# Shaping a minibinder against thiamine-phosphate pyrophosphorylase

A phenylalanine, set among methionine, leucine and valine side chains, marks the largely helical site studied here on thiamine-phosphate pyrophosphorylase from Flavobacteriaceae. The binder was an 80-residue miniprotein with two helices joined by an acidic loop. All structures and binding outcomes below were computed, and none was measured.

Target sequence: MQEQQKLHLNQLGIYRKSMEVFHLSRRIVDYITDDKDVLSLHKSNKDVDIYADRLVMNSLSLVPKIVETENEKNASLKLKFAKSIRYSIDKLQQDCKDLEQAKIHGKEFIGILKKELKKLQAIHCNYINSLTQL

Starting binder: MKKKKKKELKKLEKKAKKQFKFINIILAALEFAIDDDDDDDDDDDEIIIKLLSDALNNMIKKLEYYLKKIKELEKEIKKE

Computed backbone of the complex, before any changes:
């Protein structure tokens, strides 16, 4: 039997994990930048603040991309949107690598985020597979 | 010239801070709307989620624009 039912967003693993990644990313940035606001991060020339700024902005956009994907009725365009989410995950993984190399306090929190991003990557792969069936 | 640019910079900074606060409010509302969505086929939930998501995307784009302009203007002020 083919899976034909549309799942509610709150039941989608990709939504739930992406929201977890965003919340974790925000807490980590607050810690490693000593609670700098987004404006201060964006204006900074320090490498840590540049990477932290990117991490916040990249993680902020995950959930809207998932909503846009789920609302798209055209199967070909929906698959295109879903595939583009991988690019966002890759950017977050690179932000984590850059933060680790910047010799920050709290590297263990970056390690936790990296593990969650690997889980998100696996969930994304399953999400793409579900969209390409039939 | 420098004084006028510094006044414009402070105005942009106020806009960026306000925009980010509003983004956080809309994101929390979106999270609540998605998590509270149930199985009873309420089309209003889908409409609300789409409206909040579209608003969030537009507000993120505005924030990125303000932040870009702030960085450009700061570089101009430093050169003077």
């Amino acid at each position: 039997m083919q899976e034909q039912q549309k799942l509610h967003l709150n039941q989608l693993g990709i939504y739930r994990k992406s929201m977890e990644v965003f919340h974790l990313s925000r807490r980590i940035v607050d810690y490693i930048t000593d609670d700098k606001d987004v404006l201060s991060l964006h204006k900074s020339n320090k490498d840590v603040d540049i990477y932290a700024d990117r991490l916040v902005m990249n993680s902020l956009s995950l959930v809207p991309k998932i909503v846009e994907t789920e609302n798209e009725k055209n199967a070909s365009l929906k698959l295109k949107f879903a595939k583009s989410i991988r690019y966002s995950i890759d950017k977050l993984q690179q932000d984590c690598k850059d933060l680790e190399q910047a010799k920050i306090h709290g590297k263990e929190f970056i390690g936790i985020l990296k593990k969650e991003l690997k889980k998100l990557q696996a969930i994304h792969c399953n999400y793409i597979n579900s969209l390409t069936q039939l | 010239m420098k004084k006028k640019k510094k006044k414009e910079l402070k105005k942009l900074e106020k806009k960026a801070k306000k925009q980010f606060k509003f983004i956080n409010i809309i994101l929390a509302a979106l999270e609540f709307a998605i998590d509270d969505d149930d199985d009873d086929d309420d089309d209003d939930d889908e409409i609300i989620i789409k409206l909040l998501s579209d608003a969030l995307n537009n507000m993120i784009k505005k924030l990125e624009y303000y932040l870009k302009k702030i960085k450009e203007l700061e570089k101009e002020i430093k050169k003077e």

Each design added mutations to the incumbent, the best binder so far, and was compared with it. Mutations came in pairs, so their individual effects could only be inferred.

## The two helices and the loop

Design 1 combined K17R and L27F in the binder's first helix, where K17 had rested on target L39 and L27 on target F22 and L60. Predicted binding was improved, and this became the incumbent. R17 kept L39 and added a salt bridge to target D37, while F27 lay against target M19, F22 and V63. Both arginine's reach and the ring's broad nonpolar face may have helped.

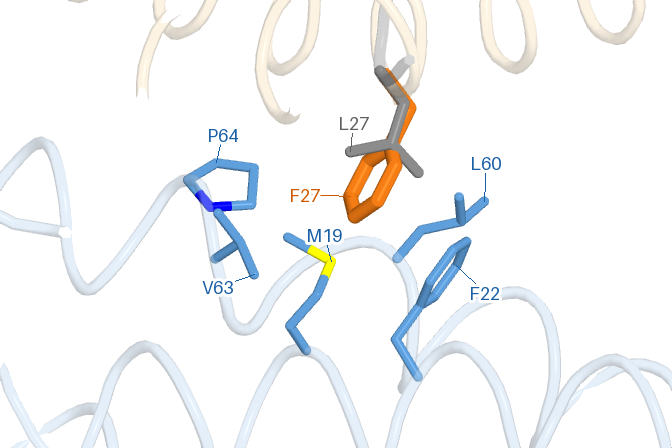
L27F beside target M19, F22, L60 and V63, with the old side chain gray, the new one orange and target residues blue. Throughout, dashed lines are the polar contacts of just the one model drawn; some don't hold up in repeat predictions, and the text doesn't count them.

Design 2 made L67N and I70V in the second helix. L67 had leaned on target H42, and I70 had only grazed target L39. The pair was predicted to be beneficial and was carried forward. N67 stayed against H42 and added a backbone hydrogen bond to it, while V70 met target K43, suggesting a closer fit at this end.

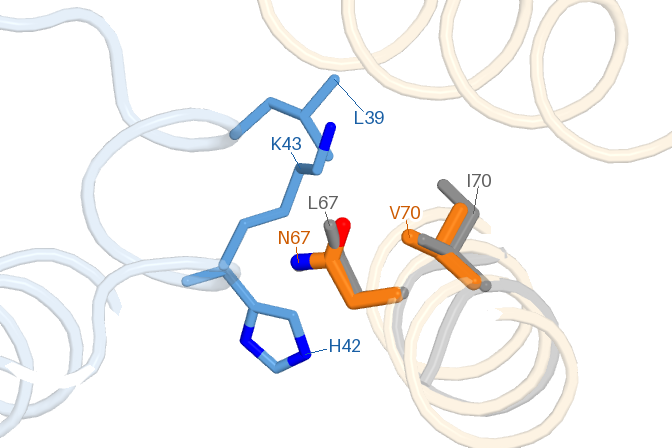
L67N and I70V with target L39, H42 and K43.

In design 3, R17H replaced the arginine bridging to target D37, and D39Y replaced a loop aspartate hydrogen-bonded to target H8. Predicted affinity was lower. Neither new ring made much contact, and binder D37 lost its hydrogen bonds to target H8 and N10. Polar links had apparently been given up for little in return.

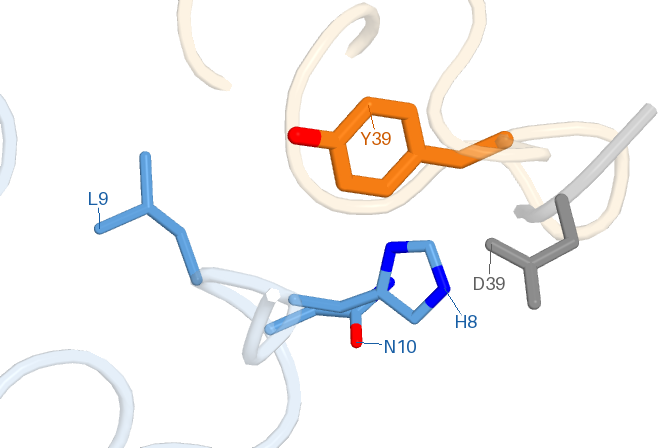
D39Y near target H8, L9 and N10, with the old binder overlaid on the new pose.

## Around the target's F22

Design 4 paired F27L with E31D. F27 had covered target M19, F22, L60 and V63, while E31 touched target M19 and hydrogen-bonded to H23. This design was predicted to bind worse. L27 lost V63, and D31 bonded to target Y15 in place of H23, so both side chains may have been too short.

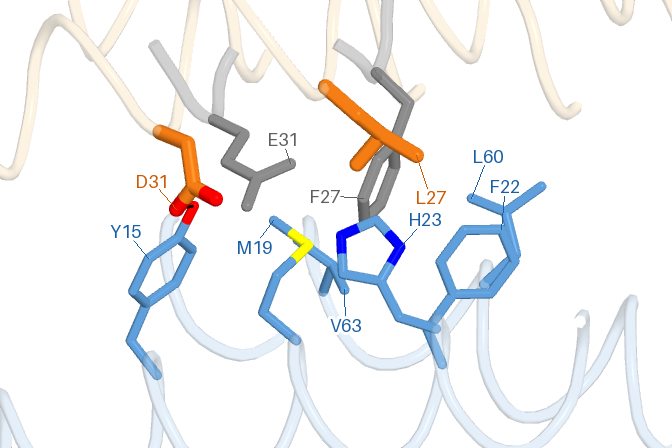
F27L and E31D with target Y15, M19, F22, H23 and V63.

Design 5 tried F27H in that same nonpolar patch, plus I60F where the binder's isoleucine met target L60. The combination was computed to be unfavorable. F60 added target M57, but H27 lost V63, and a polar imidazole probably suited these greasy surroundings poorly.

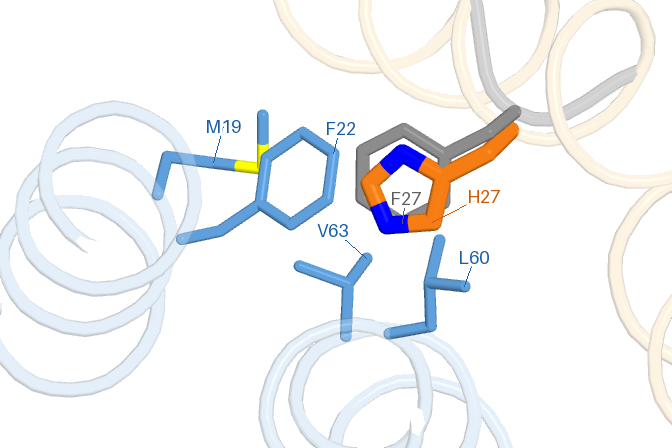
F27H among target M19, F22, L60 and V63.

Design 6 joined F27L to I34K. Binder I34 had nestled against target L9, N10 and Y15, with a backbone hydrogen bond to N10. Predicted binding was greatly reduced. L27 retained the phenylalanine's partners, whereas K34 kept only Y15, which pointed to the charged lysine as the likelier cause.

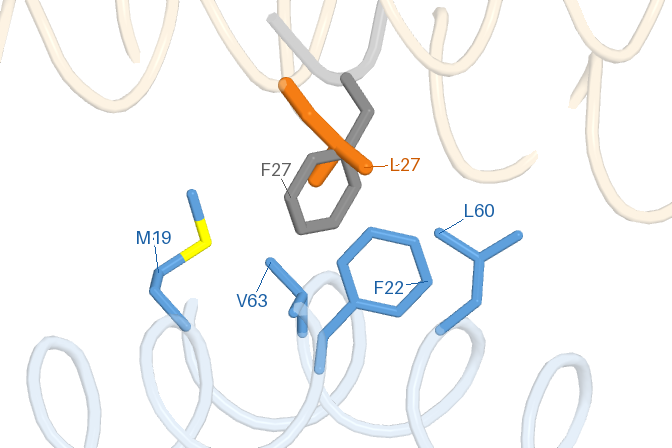
F27L beside target M19, F22, L60 and V63.

## The helix ends and their neighbors

Design 7 introduced D42Y and V70T. Binder D42 had brushed target K6, and V70 had lain against target K43. Predicted affinity was lower. Y42 found no lasting partner, T70 still met K43, and binder I60 slipped off target L60. The local contacts offered no clear explanation.

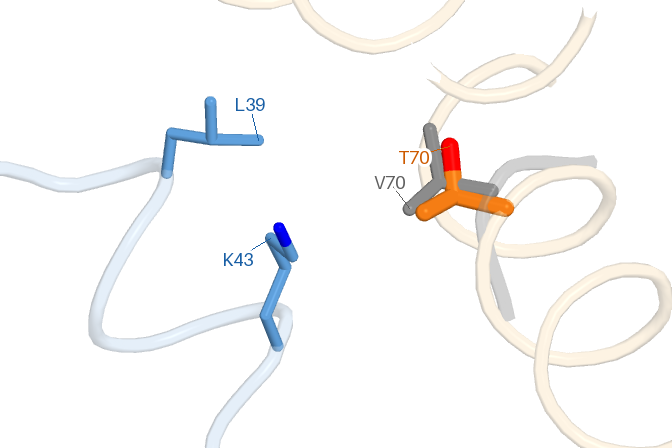
V70T next to target L39 and K43.

Design 8 combined F27L, in the patch around target F22, with N67D, at the asparagine bonded to target H42. It was predicted to bind far worse. No reliable binding arrangement emerged, so the loss could not be traced to particular contacts.

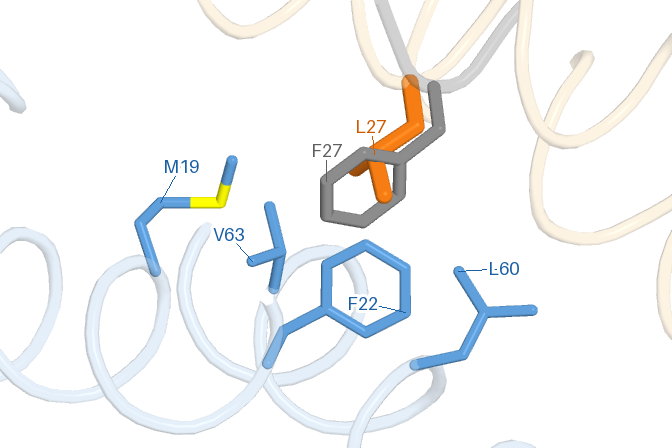
F27L with target M19, F22, L60 and V63.

Design 9 made F27I and I34M, altering the residues that sat on the target's F22 patch and on its L9, N10 and Y15. The pair was predicted to be strongly deleterious. I27 missed target V63, and M34 held only Y15. Since methionine lost the same partners as lysine had, position 34 seemed to need isoleucine's branched shape as well as its hydrophobicity.

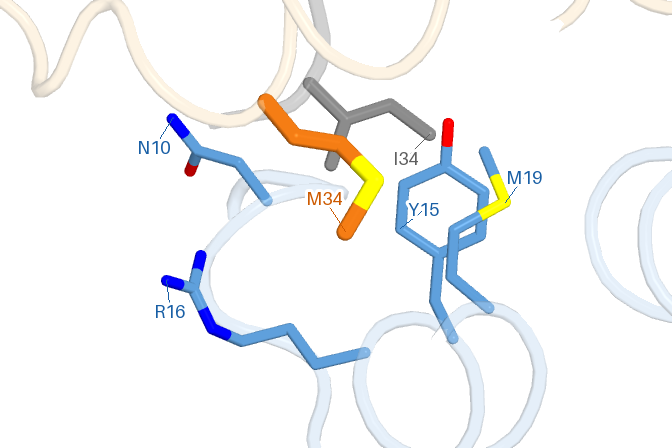
I34M near target N10, Y15, R16 and M19, with the old binder overlaid on the new pose.

In design 10, E31F replaced the glutamate bonded to target H23, and D37S replaced the loop aspartate bonded to target H8 and N10. Predicted affinity fell sharply. F31 retained only target M19, and S37 scarcely reached N10. Losing hydrogen bonds in both places was the probable cost.

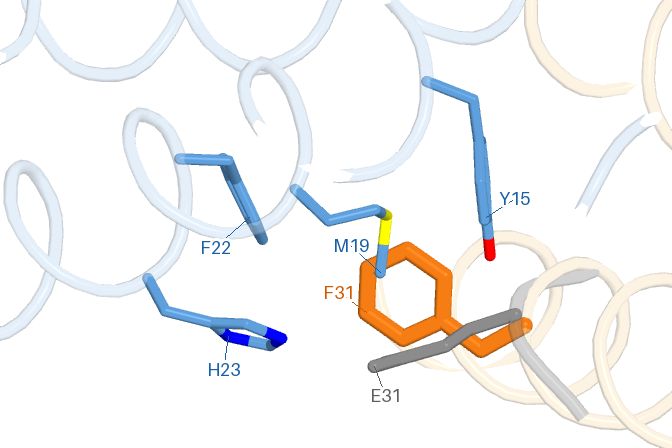
E31F with target Y15, M19, F22 and H23.

Design 11 brought in D37W and N67F, where binder D37 had engaged target H8 and N10 and binder N67 had engaged target H42. The result was computed to be favorable and became the incumbent. W37 lay against target H8 and L9 and preserved the backbone bond to N10, while F67 spread over target V38, L39 and H42. Broader nonpolar contact plausibly outweighed the hydrogen bonds surrendered.

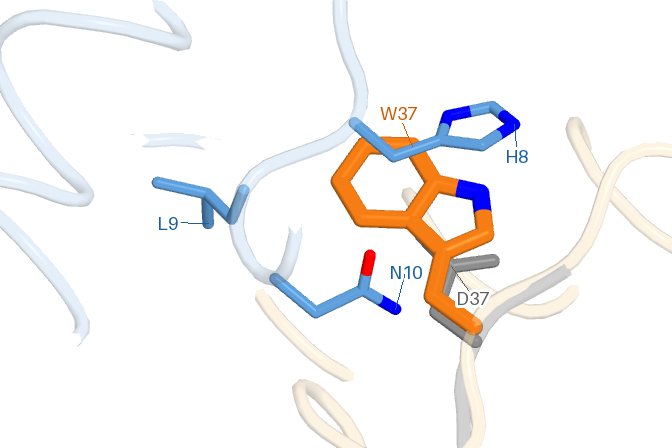
D37W beside target H8, L9 and N10.

## The central face and its rim

Design 12 coupled F20W with E31D. Binder F20 had sat on target V38 and V56, and E31 on target M19 and H23. Predicted binding was reduced. W20 added target L60, but D31 again traded H23 for Y15, and W37 lost its backbone bond to N10. The recurrence cast suspicion on the shortened acid without clearing the tryptophan.

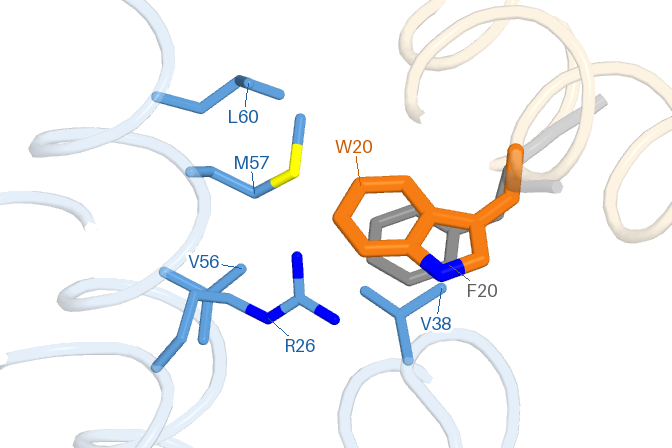
F20W among target R26, V38, V56, M57 and L60.

Design 13 carried F27L and N57K. F27 had touched target M19, F22 and V63, while N57 had skimmed target P64. The model predicted worse binding. K57 gained a salt bridge to target E68, but L27 lost V63. Every replacement of F27 had accompanied a decline, suggesting that the ring mattered, although it was never changed alone.

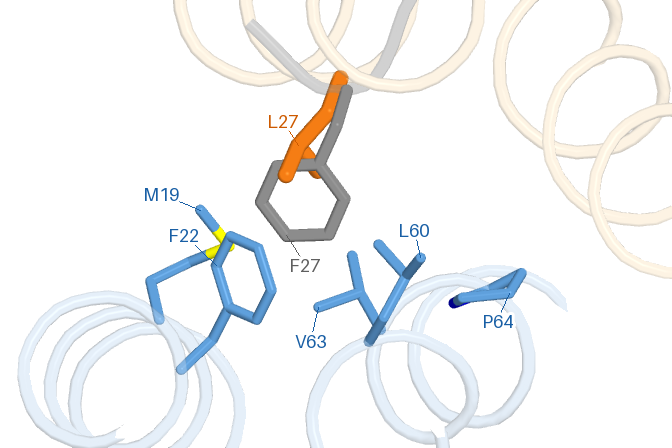
F27L with target M19, F22, L60, V63 and P64.

Design 14 changed two lightly engaged residues, with L30I near target V63 and K50Y near target N71. Predicted affinity was much lower. Y50 settled against target L9, V67 and N71, and I30 only brushed target Y15. Meanwhile binder I34 lost L9 and its bond to N10, so the new side chains may have unseated an existing anchor.

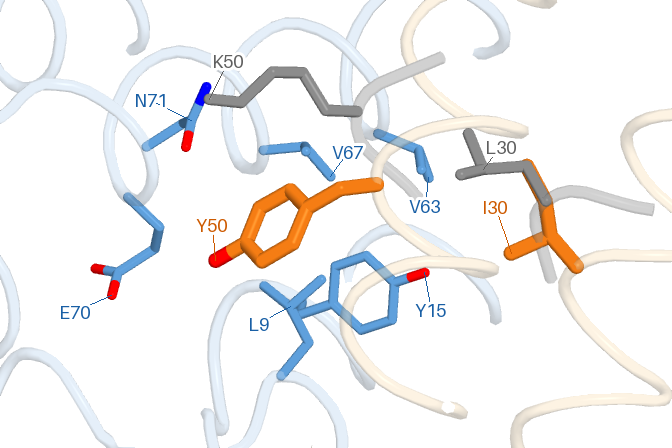
K50Y and L30I with target L9, Y15, V63, V67 and N71.

Design 15 repeated K50Y near target N71, now with E46K, which replaced a glutamate salt-bridged to target K73. Predicted binding was essentially unchanged, and the incumbent stayed. K46 had no steady partner, and Y50 touched only N71. The bridge looked dispensable unless the tyrosine compensated, and L30I became the stronger suspect in design 14.

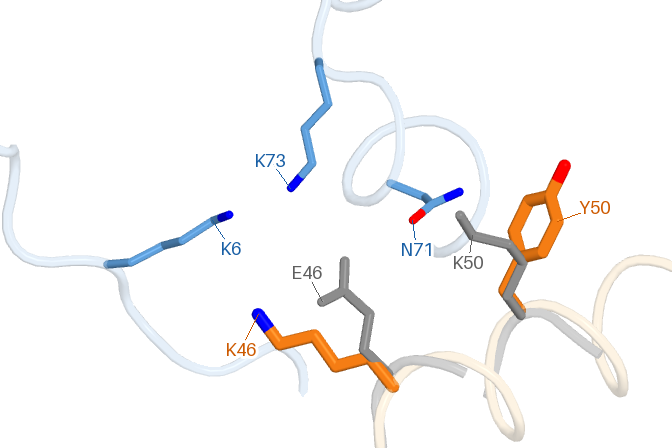
K50Y and E46K near target K6, N71 and K73.

## Along the target's P64 and V67

Design 16 made F20I, at the ring resting on target V38 and V56, and S53W, at the serine against target V67. These were computed to be highly unfavorable. W53 reached target P64, V67 and E68 and bonded to the P64 backbone, but I20 made only glancing contact, and binder I49 left V67. A gap at position 20, crowding at 53, or both could have been responsible.

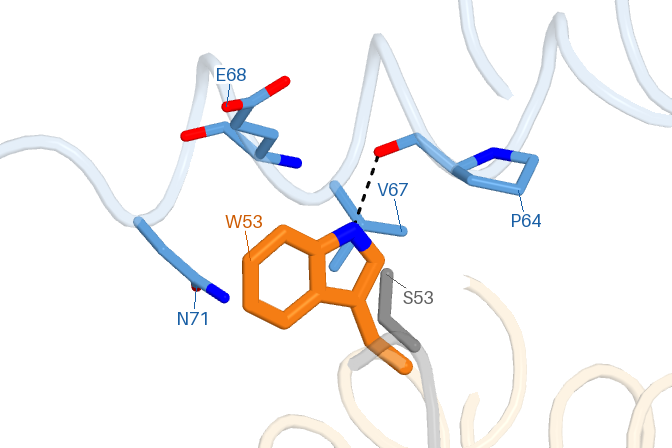
S53W beside target P64, V67, E68 and N71.

In design 17, E46D shortened the acid paired with target K73, and S53D altered the serine on target V67. The pair was predicted to be deleterious. D46 lost the salt bridge, and binder D53 sat against target P64 and V67. Because design 15 had tolerated losing that bridge, placing a charge on nonpolar surface seemed the likelier problem.

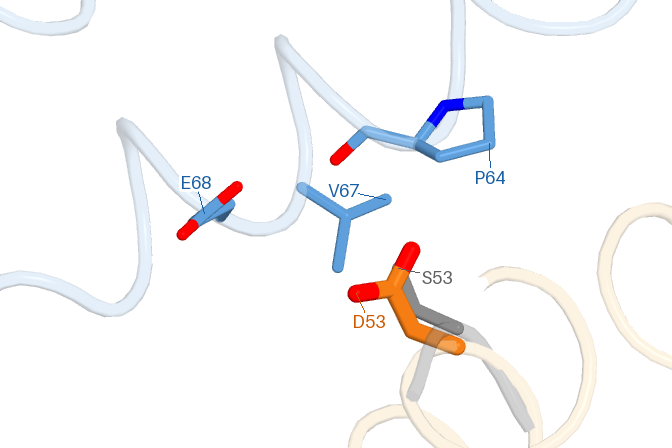
S53D with target P64, V67 and E68.

Design 18 tested S53N and N57E, where the binder had touched target V67 and grazed target P64. Predicted binding was reduced. N53 hydrogen-bonded to target Y15 and E57 met P64, but binder I34 lost L9 and its bond to N10. As in design 14, new contacts may have come at that anchor's expense.

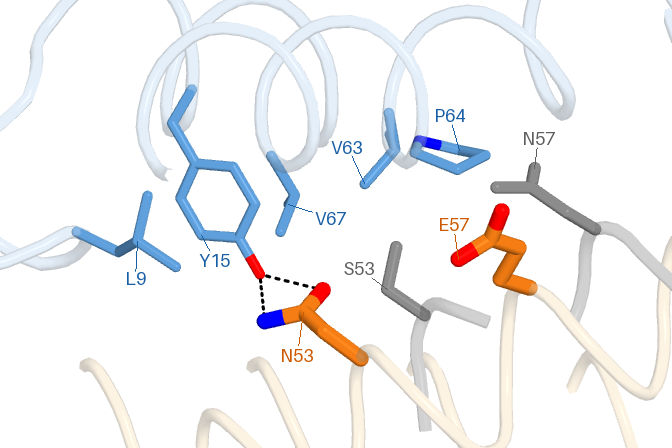
S53N and N57E with target L9, Y15, V63, P64 and V67.

## Beside the target's K43

Design 19 paired E13D with V70S. Both original residues had touched target L39, with E13 also salt-bridged to target K43 and V70 resting against it. The pair was predicted to be neutral and was not kept. D13 preserved the glutamate's contacts, and S70 hydrogen-bonded to K43, so this edge appeared to accept either polar or nonpolar contact.

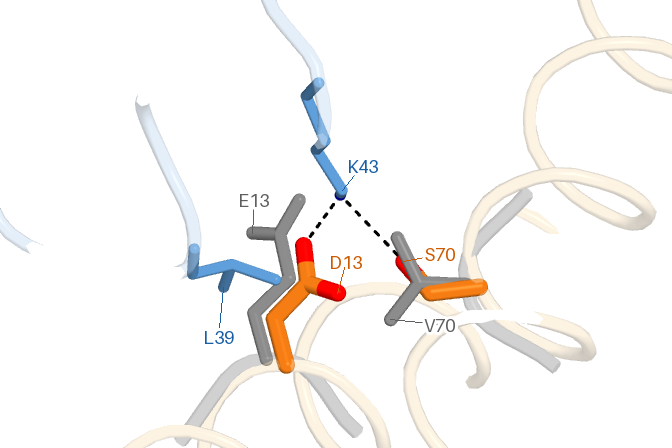
E13D and V70S beside target L39 and K43.

## What the target wants from a binder

The best binder overall was design 11, which carried K17R, L27F, D37W, L67F and I70V and was predicted to bind far better than the start.

Final binder: MKKKKKKELKKLEKKARKQFKFINIIFAALEFAIDDWDDDDDDDDEIIIKLLSDALNNMIKKLEYYFKKVKELEKEIKKE

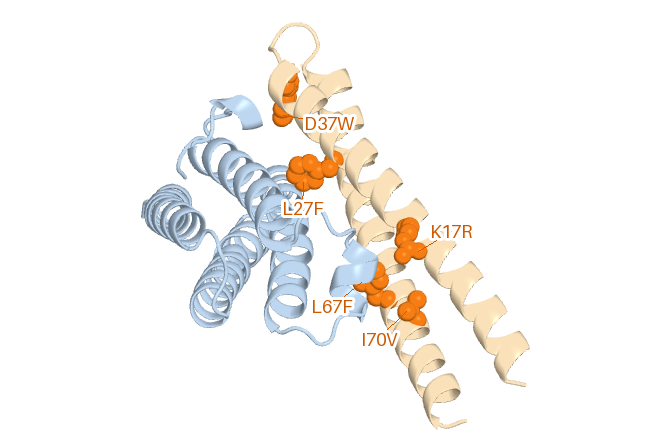
The final complex, with the target pale blue, the binder pale orange and side chains that differ from the start as orange spheres.

The predictions favored aromatic side chains on the target's nonpolar patches: binder F27 on M19, F22 and V63, F20 on V38 and V56, W37 on H8 and L9, and F67 on V38, L39 and H42. They also favored a branched isoleucine at binder position 34, against target L9, N10 and Y15. Long polar side chains suited the flanks, with binder R17 reaching target D37 and binder E31 reaching target H23. A small serine was preferred at binder position 53, while positions 13, 46 and 70 appeared more forgiving.

The changes to avoid, on these paired comparisons, were shrinking the rings at binder positions 20 and 27, shortening E31 or removing its charge, placing bulk or charge at 53, and adding contacts that dislodged I34.